# Designing a Minibinder for an Arrestin-like Protein

The target is an arrestin-like N-terminal domain-containing protein from the fish group Percomorphaceae.

Its sequence, possibly a single domain: MTILNFSIEYDAVNSHNTFTNGDTINGRIIVEASKETKVRSLVFIAKGKARVVWYQHYGRNHHRVFWAKEKYYNIEHHILREARQDGTEVIGKGRHVFPFSFNLPDRRIPSSFKDCTGKIVHKLKAELKQSMKLTKKAKSEFTFRSKADMDVPGLLEPQYGSKDKSLKVIM

The 73-residue starting minibinder: DRRRYLNRLRRMHRKLENGLGGAKISKKDLKEGEEILKEPDDESDEDDEMSRDIAILKFMIKMQIKELKERLQ

Predicted complex (target, then binder):
């Protein structure tokens, strides 16, 4: 294991740690390597999305799970992009701190919301891609409160899906 | 019946949407919305489109009530 720690964090802006339209989130991605490590990329991602789930029953043993999903923004920035011709960059042994500054969209996007059947979440993510290895992922959720004139009352252009489920007795 | 419930949800959604747009909304209106959300729904319904519309409207009404309550504070 060459990556000992991979995390993303951001600075608080008030006692409730709540951001709004057009705010800047300042933070850092932390990579701790046990030895010199070759990486293909380090990507910062900011994402806001919704998910709603509901059910219908079709007899005793069958139900269908339905969902609606919408992505309000998905912004990706490469922090490390290889500069060598072989498609890799090198991170030395030890702890490395990669700062970032992200400007939240200054447009109509919905506030954070969580309920038993649906949620709207805003999060920061980091992905570290290494050759011939699974991508390392880190994430941190933040609370977003839209300004009154920019709030969105739910799903605007959702994508829908469903899946049948049944109880099976297998002996 | 479920069609009547769906129409009530649609009317509540429009009322709360108008309230977010500046129309007057009372605490009584918000409580009425909460009570509509608590009414039981027959999950064995065979109409998938009605089931979807109900689920989406309930989620949207929950969000609208939360926002409007926060504005009254």
């Amino acid at each position: 294991m060459t990556i000992l720690n991979f995390s993303i964090e951001y600075d608080a802006v008030n006692s409730h740690n709540t951001f709004t339209n057009g705010d800047t989130i300042n933070g850092r991605i932390i990579v701790e390597a046990s030895k010199e490590t070759k990486v293909r990329s380090l990507v910062f991602i900011a994402k806001g999305k919704a998910r709603v789930v509901w059910y219908q029953h079709y007899g005793r043993n069958h139900h269908r799970v339905f969902w609606a999903k919408e992505k309000y923004y998905n912004i990706e920035h490469h922090i490390l992009r290889e500069a060598r011709q072989d498609g890799t960059e090198v991170i030395g042994k030890g702890r490395h701190v990669f700062p970032f500054s992200f400007n939240l969209p200054d447009r109509r996007i919905p506030s954070s919301f969580k309920d038993c059947t649906g949620k709207i979440v805003h999060k920061l993510k980091a992905e570290l891609k290494q050759s011939m290895k699974l991508t390392k992922k880190a994430k941190s959720e933040f609370t977003f409160r839209s300004k009154a004139d920019m709030d969105v009352p739910g799903l605007l252009e959702p994508q829908y899906g469903s899946k049948d489920k049944s109880l099976k007795v297998i002996m | 019946d479920r069609r009547r419930y769906l129409n009530r949800l649609r009317r509540m959604h429009r009322k709360l949407e108008n309230g977010l747009g500046g129309a007057k909304i009372s605490k009584k209106d918000l409580k009425e919305g909460e009570e509509i959300l608590k009414e039981p729904d027959d999950e064995s319904d065979e109409d998938d489109e009605m089931s979807r519309d109900i689920a989406i409207l309930k989620f949207m009404i929950k969000m609208q009530i939360k926002e409007l309550k926060e504005r009254l504070q």

The site spans strands and loops. Target V52, F113, G118 and I120 form a largely nonpolar patch, flanked by a strand carrying W54 and Q56 and a loop carrying D151 to L155. The binder meets this surface mainly through helix 3.

All structures and binding outcomes here are computed predictions, not measurements. Each round changes the best design so far, called the template.

## 1. S44L and F59M

Is S44L with F59M predicted to harm binding? Yes, severely.

In helix 3, M59 keeps the phenylalanine's partners, including target V52, F113 and I120, and adds A50. Loop residue 44, previously marginal, now rests on target W54 and makes a backbone hydrogen bond to Q56. However, the binder shifts, and its D48 loses target Y58, R64 and F66. A flexible methionine may seat the helix less well than a ring, though either change could be responsible.

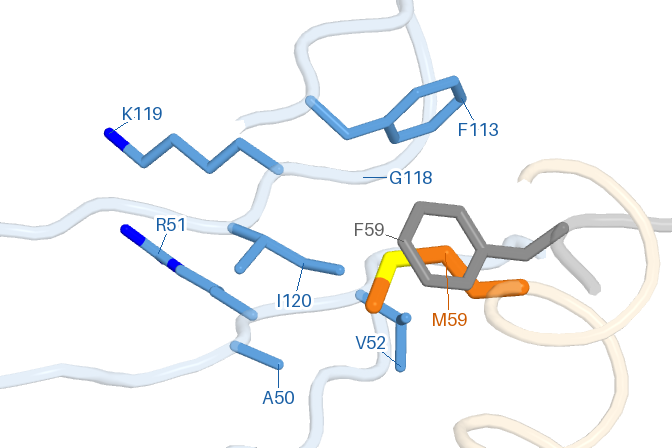
F59M, with the old side chain gray, the new one orange, and target residues including V52, F113 and I120 blue. Throughout, dashed lines are the polar contacts of just the one model drawn; a bond that most other predictions lack is treated as absent in the text.

## 2. I56Y

True or false: I56Y boosts predicted affinity? False; it goes down.

In helix 3, I56 only grazes target W54, A68, L155 and Y160. Tyrosine hydrogen-bonds to target E70 and Y72, but the binder moves: its D48 loses the bond to target Y58, and its M63 leaves target P153. Accommodating the larger ring seems to cost more than it earns.

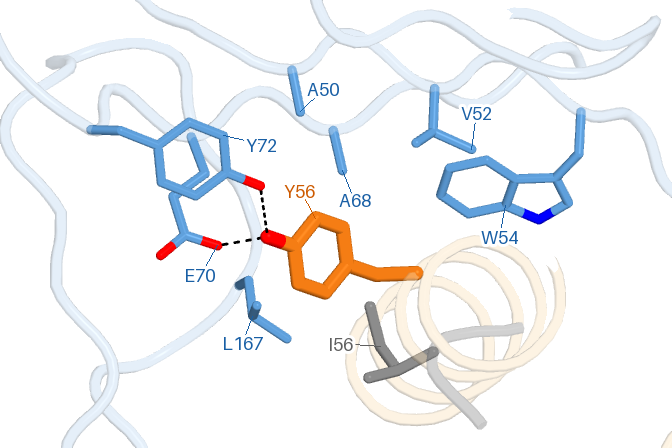
I56Y with target W54, A68, E70 and Y72.

## 3. M60E

How does M60E stack up against the template on modelled binding? Far behind it.

M60, in helix 3, lies against target P153 and G154. The variant cannot be placed reliably, so its contacts are unknown. A charged side chain probably suits this nonpolar spot poorly.

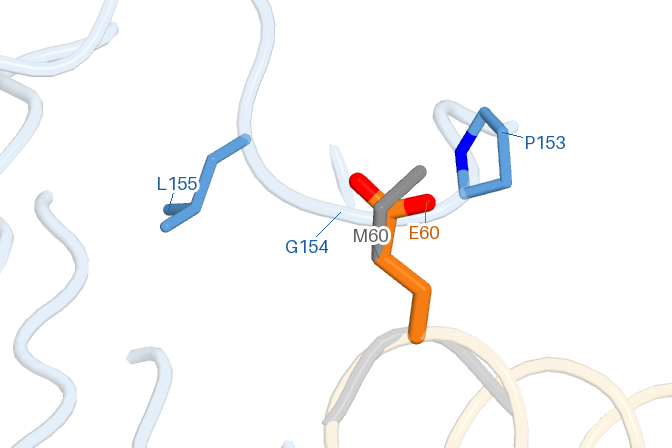
M60E laid onto the template's pose, with target P153, G154 and L155.

## 4. R2K and Q64M

Where does R2K with Q64M rank in predicted binding? Above the template, so both changes are carried forward.

Position 2, in helix 1, just brushes target Q56 before and after. In helix 3, Q64 hardly reaches target P153, whereas M64 settles against it. Nonpolar contact with the proline ring is the likelier explanation, although neither change is tested alone.

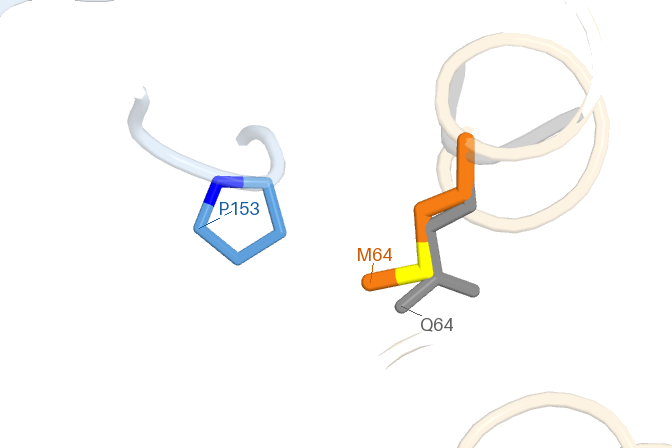
Q64M with target P153.

## 5. E17M

Does E17M improve predicted binding, or is it a liability? It is a serious liability.

E17, in helix 1, only skims target P153, and methionine finds no lasting partner. These contacts do not explain the loss.

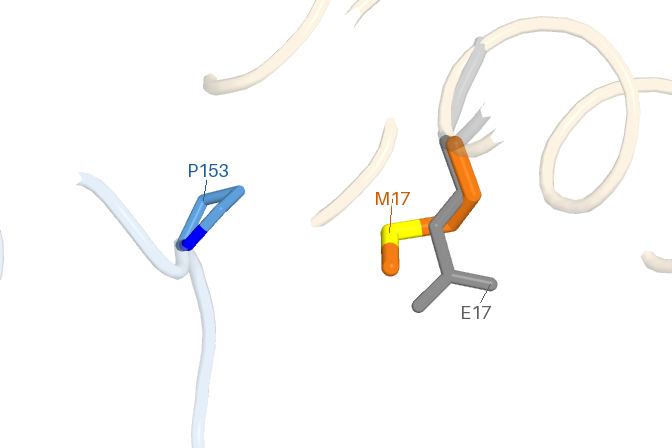
E17M with target P153.

## 6. M63Y

Is M63Y favourable or unfavourable for modelled binding? Favourable, and it joins the template.

In helix 3, M63 touches target F113, I120, P153 and G154. Tyrosine keeps these, reaches P110, S111 and D151, and hydrogen-bonds to D151 and the S111 backbone. Its ring plausibly fills the nonpolar space while delivering a hydroxyl to the polar rim. Binder L20 also gains target D151 and V152, and binder F59 gains target L155.

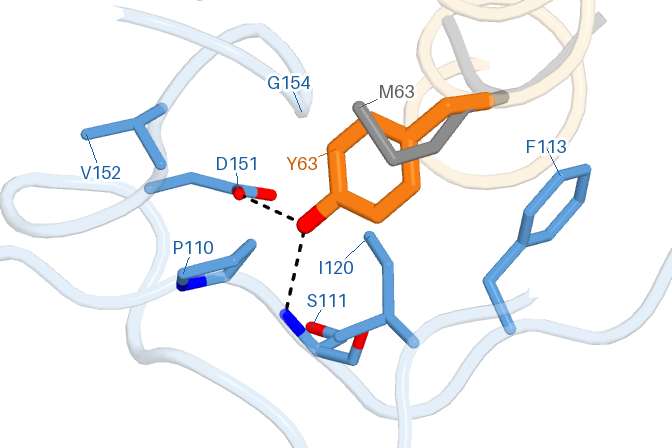
M63Y with target P110, S111, F113, I120 and D151.

## 7. H13V and Y63L

Is H13V with Y63L expected to hurt binding? Yes, badly.

L63 retains target F113, I120 and P153 but cannot make the tyrosine's hydrogen bonds, and binder L20 loses target D151 and V152. In helix 1, V13 gives up only a faint touch on target P153. That points toward position 63 without isolating it.

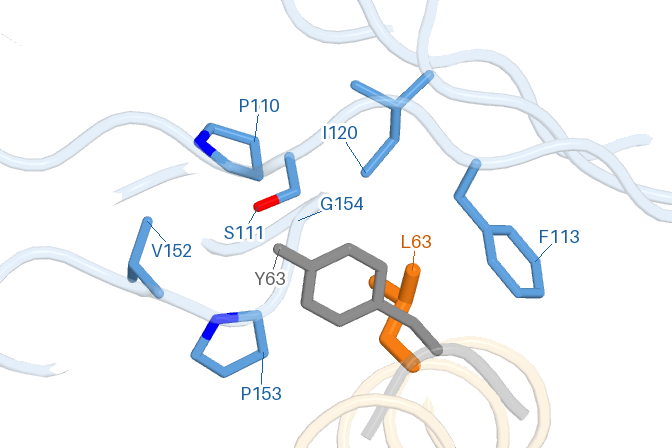
Y63L with target S111, F113, I120 and P153.

## 8. P40V and Y63M

True or false: P40V with Y63M raises computed affinity? False; it falls sharply.

Returning to methionine forfeits target P110, S111 and D151, undoing the gains of round 6. Loop position 40 has no stable target contact either way, though removing its proline might add a cost by loosening the loop.

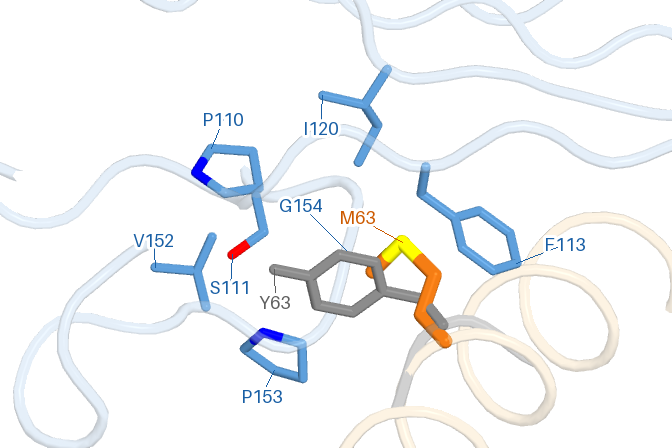
Y63M with target P110, S111, F113 and P153.

## 9. K62Y and Y63Q

How does K62Y with Y63Q compare with the template on predicted binding? It trails by a wide margin.

No dependable pose emerges. In the template, helix 3's K62 lies on target F113 and forms a salt bridge with target D115. Losing that charge, the ring at 63, or both could account for the drop.

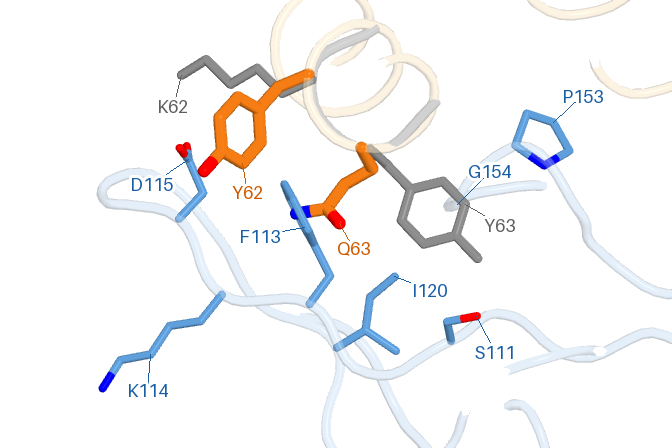
K62Y and Y63Q laid onto the template's pose, with target S111, F113 and D115.

## 10. L20I and A55E

Where does L20I with A55E rank in modelled binding? About level with the template, which is kept.

In helix 1, I20 meets target D151 and V152 as leucine does. In helix 3, E55 rests on target W54 as alanine does. The unchanged partners suggest some tolerance at both positions.

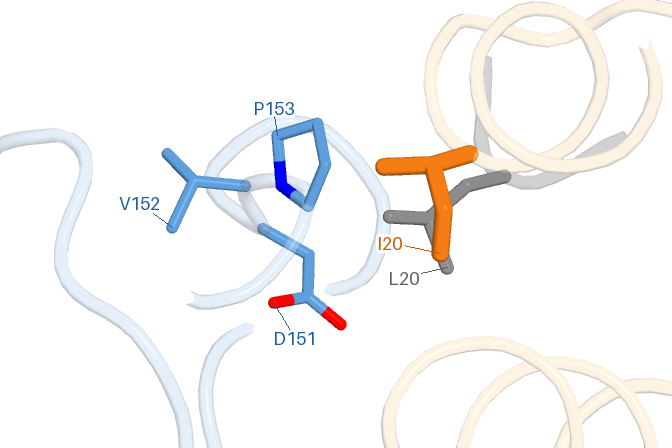
L20I with target D151, V152 and P153.

## 11. F59P and Y63F

Is F59P with Y63F a help or a liability for predicted binding? A major liability.

The variant has no trustworthy placement. Proline removes the ring that covers target V52, F113 and I120 and may distort helix 3, while F63 lacks the hydroxyl for bonding to target S111 and D151. Their effects cannot be separated.

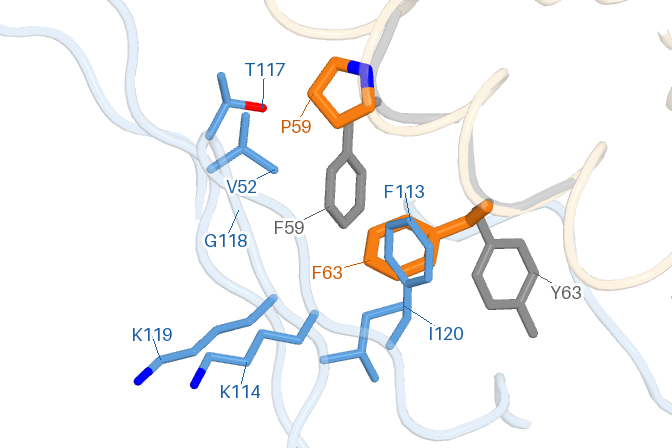
F59P and Y63F laid onto the template's pose, with target V52, F113 and I120.

## 12. E43D and A55G

Is E43D with A55G favourable or unfavourable for computed binding? Neither; it looks neutral and is not adopted.

Loop residue 43 goes from no lasting contact to brushing target Q56, H57 and Y58, while G55 largely lets go of target W54. Nearby gains and losses may cancel: binder R52 leaves W54, for example, but binder S51 gains a backbone hydrogen bond to it.

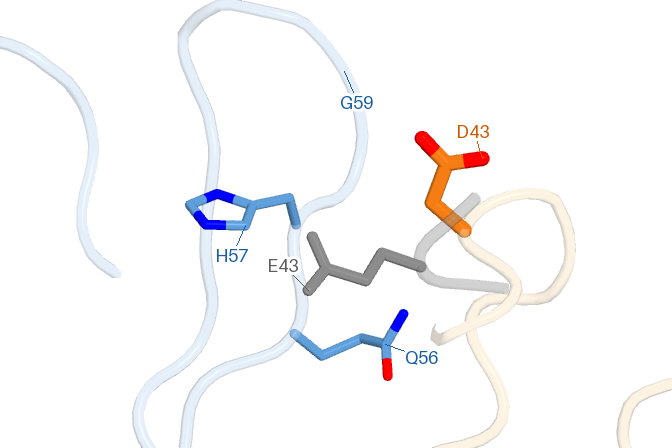
E43D with target Q56, H57 and G59.

## 13. I56V and F59Y

Is I56V with F59Y deleterious to predicted binding? Yes, strongly.

In the current template, I56 sits against target L155 and Y160, which the shorter valine scarcely reaches. Y59 keeps most of the phenylalanine's partners but loses target K119, and its hydroxyl gains no hydrogen bond to the target. Looser packing and an unsatisfied polar group are both plausible causes.

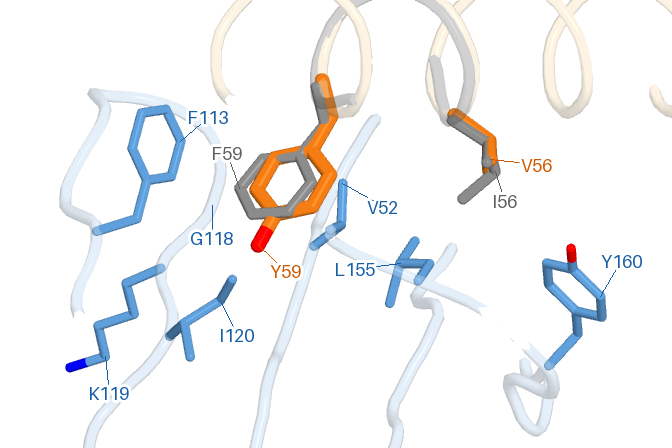
I56V and F59Y with target V52, F113, L155 and Y160.

## 14. D48L

True or false: D48L increases expected affinity? False; it stays about level, and the template stands.

In helix 3, D48 hydrogen-bonds to target Y58 and forms a salt bridge with target R64. Leucine gives up both but lies against target Q56, Y58 and F66. Packing on these mostly aromatic neighbours apparently compensates.

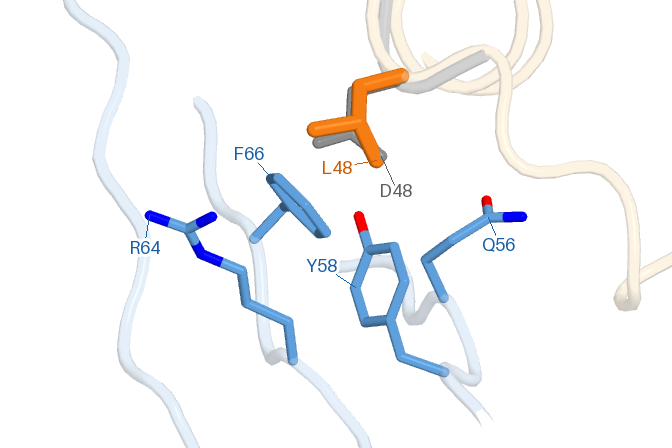
D48L with target Q56, Y58, R64 and F66.

## 15. A55D and Y63M

How does A55D with Y63M stack up on predicted binding? Far behind the template.

The pose is too uncertain to read. Y63M again removes the group that bonds to target S111 and D151. Aspartate, a poor helix former, may add a penalty beside target W54, although the longer glutamate is tolerated there in round 10.

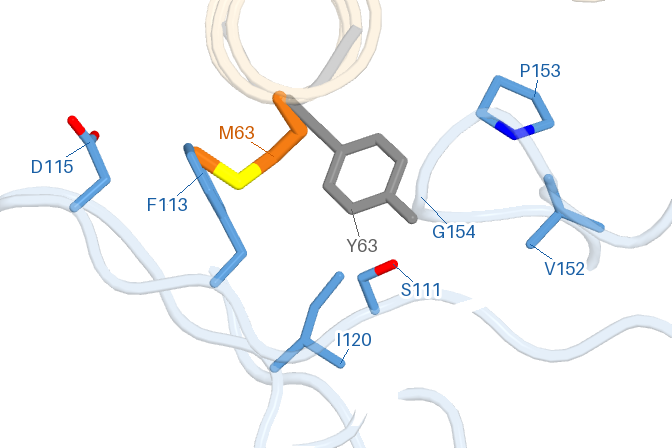
Y63M laid onto the template's pose, with target S111, F113, I120 and P153.

## 16. H13V and F59L

Where does H13V with F59L rank in computed binding? Far below the template.

L59 keeps target V52, F113, G118 and K119 but loses I120 and L155, and the binder sits differently. Leucine may be too small for the patch. Yet V13, which again loses its light touch on target P153, is never tested alone and may share the blame.

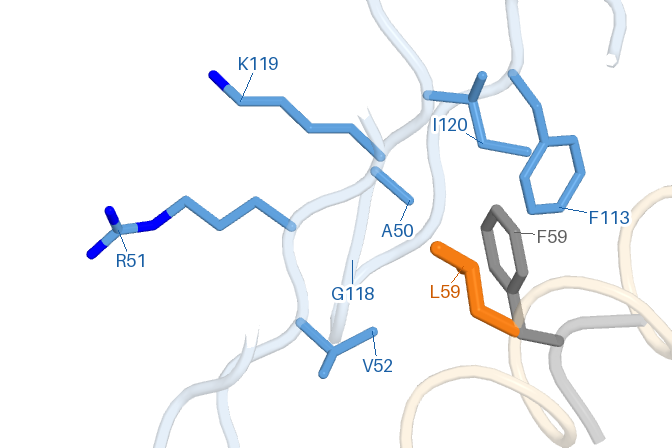
F59L with target V52, F113, G118, K119 and I120.

## What this target wants

The best design carries R2K, M63Y and Q64M. It is predicted to bind far better than the start, with a confidently modelled interface.

Its sequence: DKRRYLNRLRRMHRKLENGLGGAKISKKDLKEGEEILKEPDDESDEDDEMSRDIAILKFMIKYMIKELKERLQ

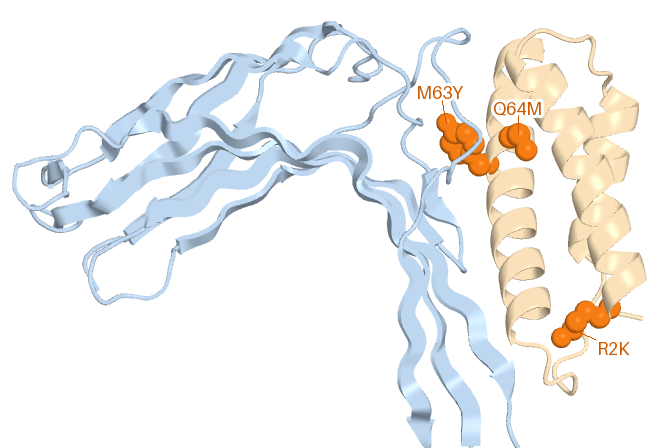
The final complex, with the target pale blue, the binder pale orange, and the R2K, M63Y and Q64M side chains as orange spheres.

The predictions favour a helix anchored by aromatic residues at binder positions 59 and 63. Phenylalanine at 59 covers target V52, F113 and I120, while tyrosine at 63 combines packing with hydrogen bonds to target S111 and D151. Every variant replacing either fares far worse, though each also carries another change.

Around these anchors, the favoured design sets methionines at 60 and 64 against target P153 and isoleucine at 56 against target L155 and Y160. Binder K62 and E70 pair with target D115 and R145 respectively, though neither salt bridge is tested alone. Binder positions 20, 43, 48 and 55 appear to allow some variety.

The predictions argue against a negative charge at 60, a bulky tyrosine at 56, and methionine in place of binder E17, a reminder that a residue can matter even with little target contact.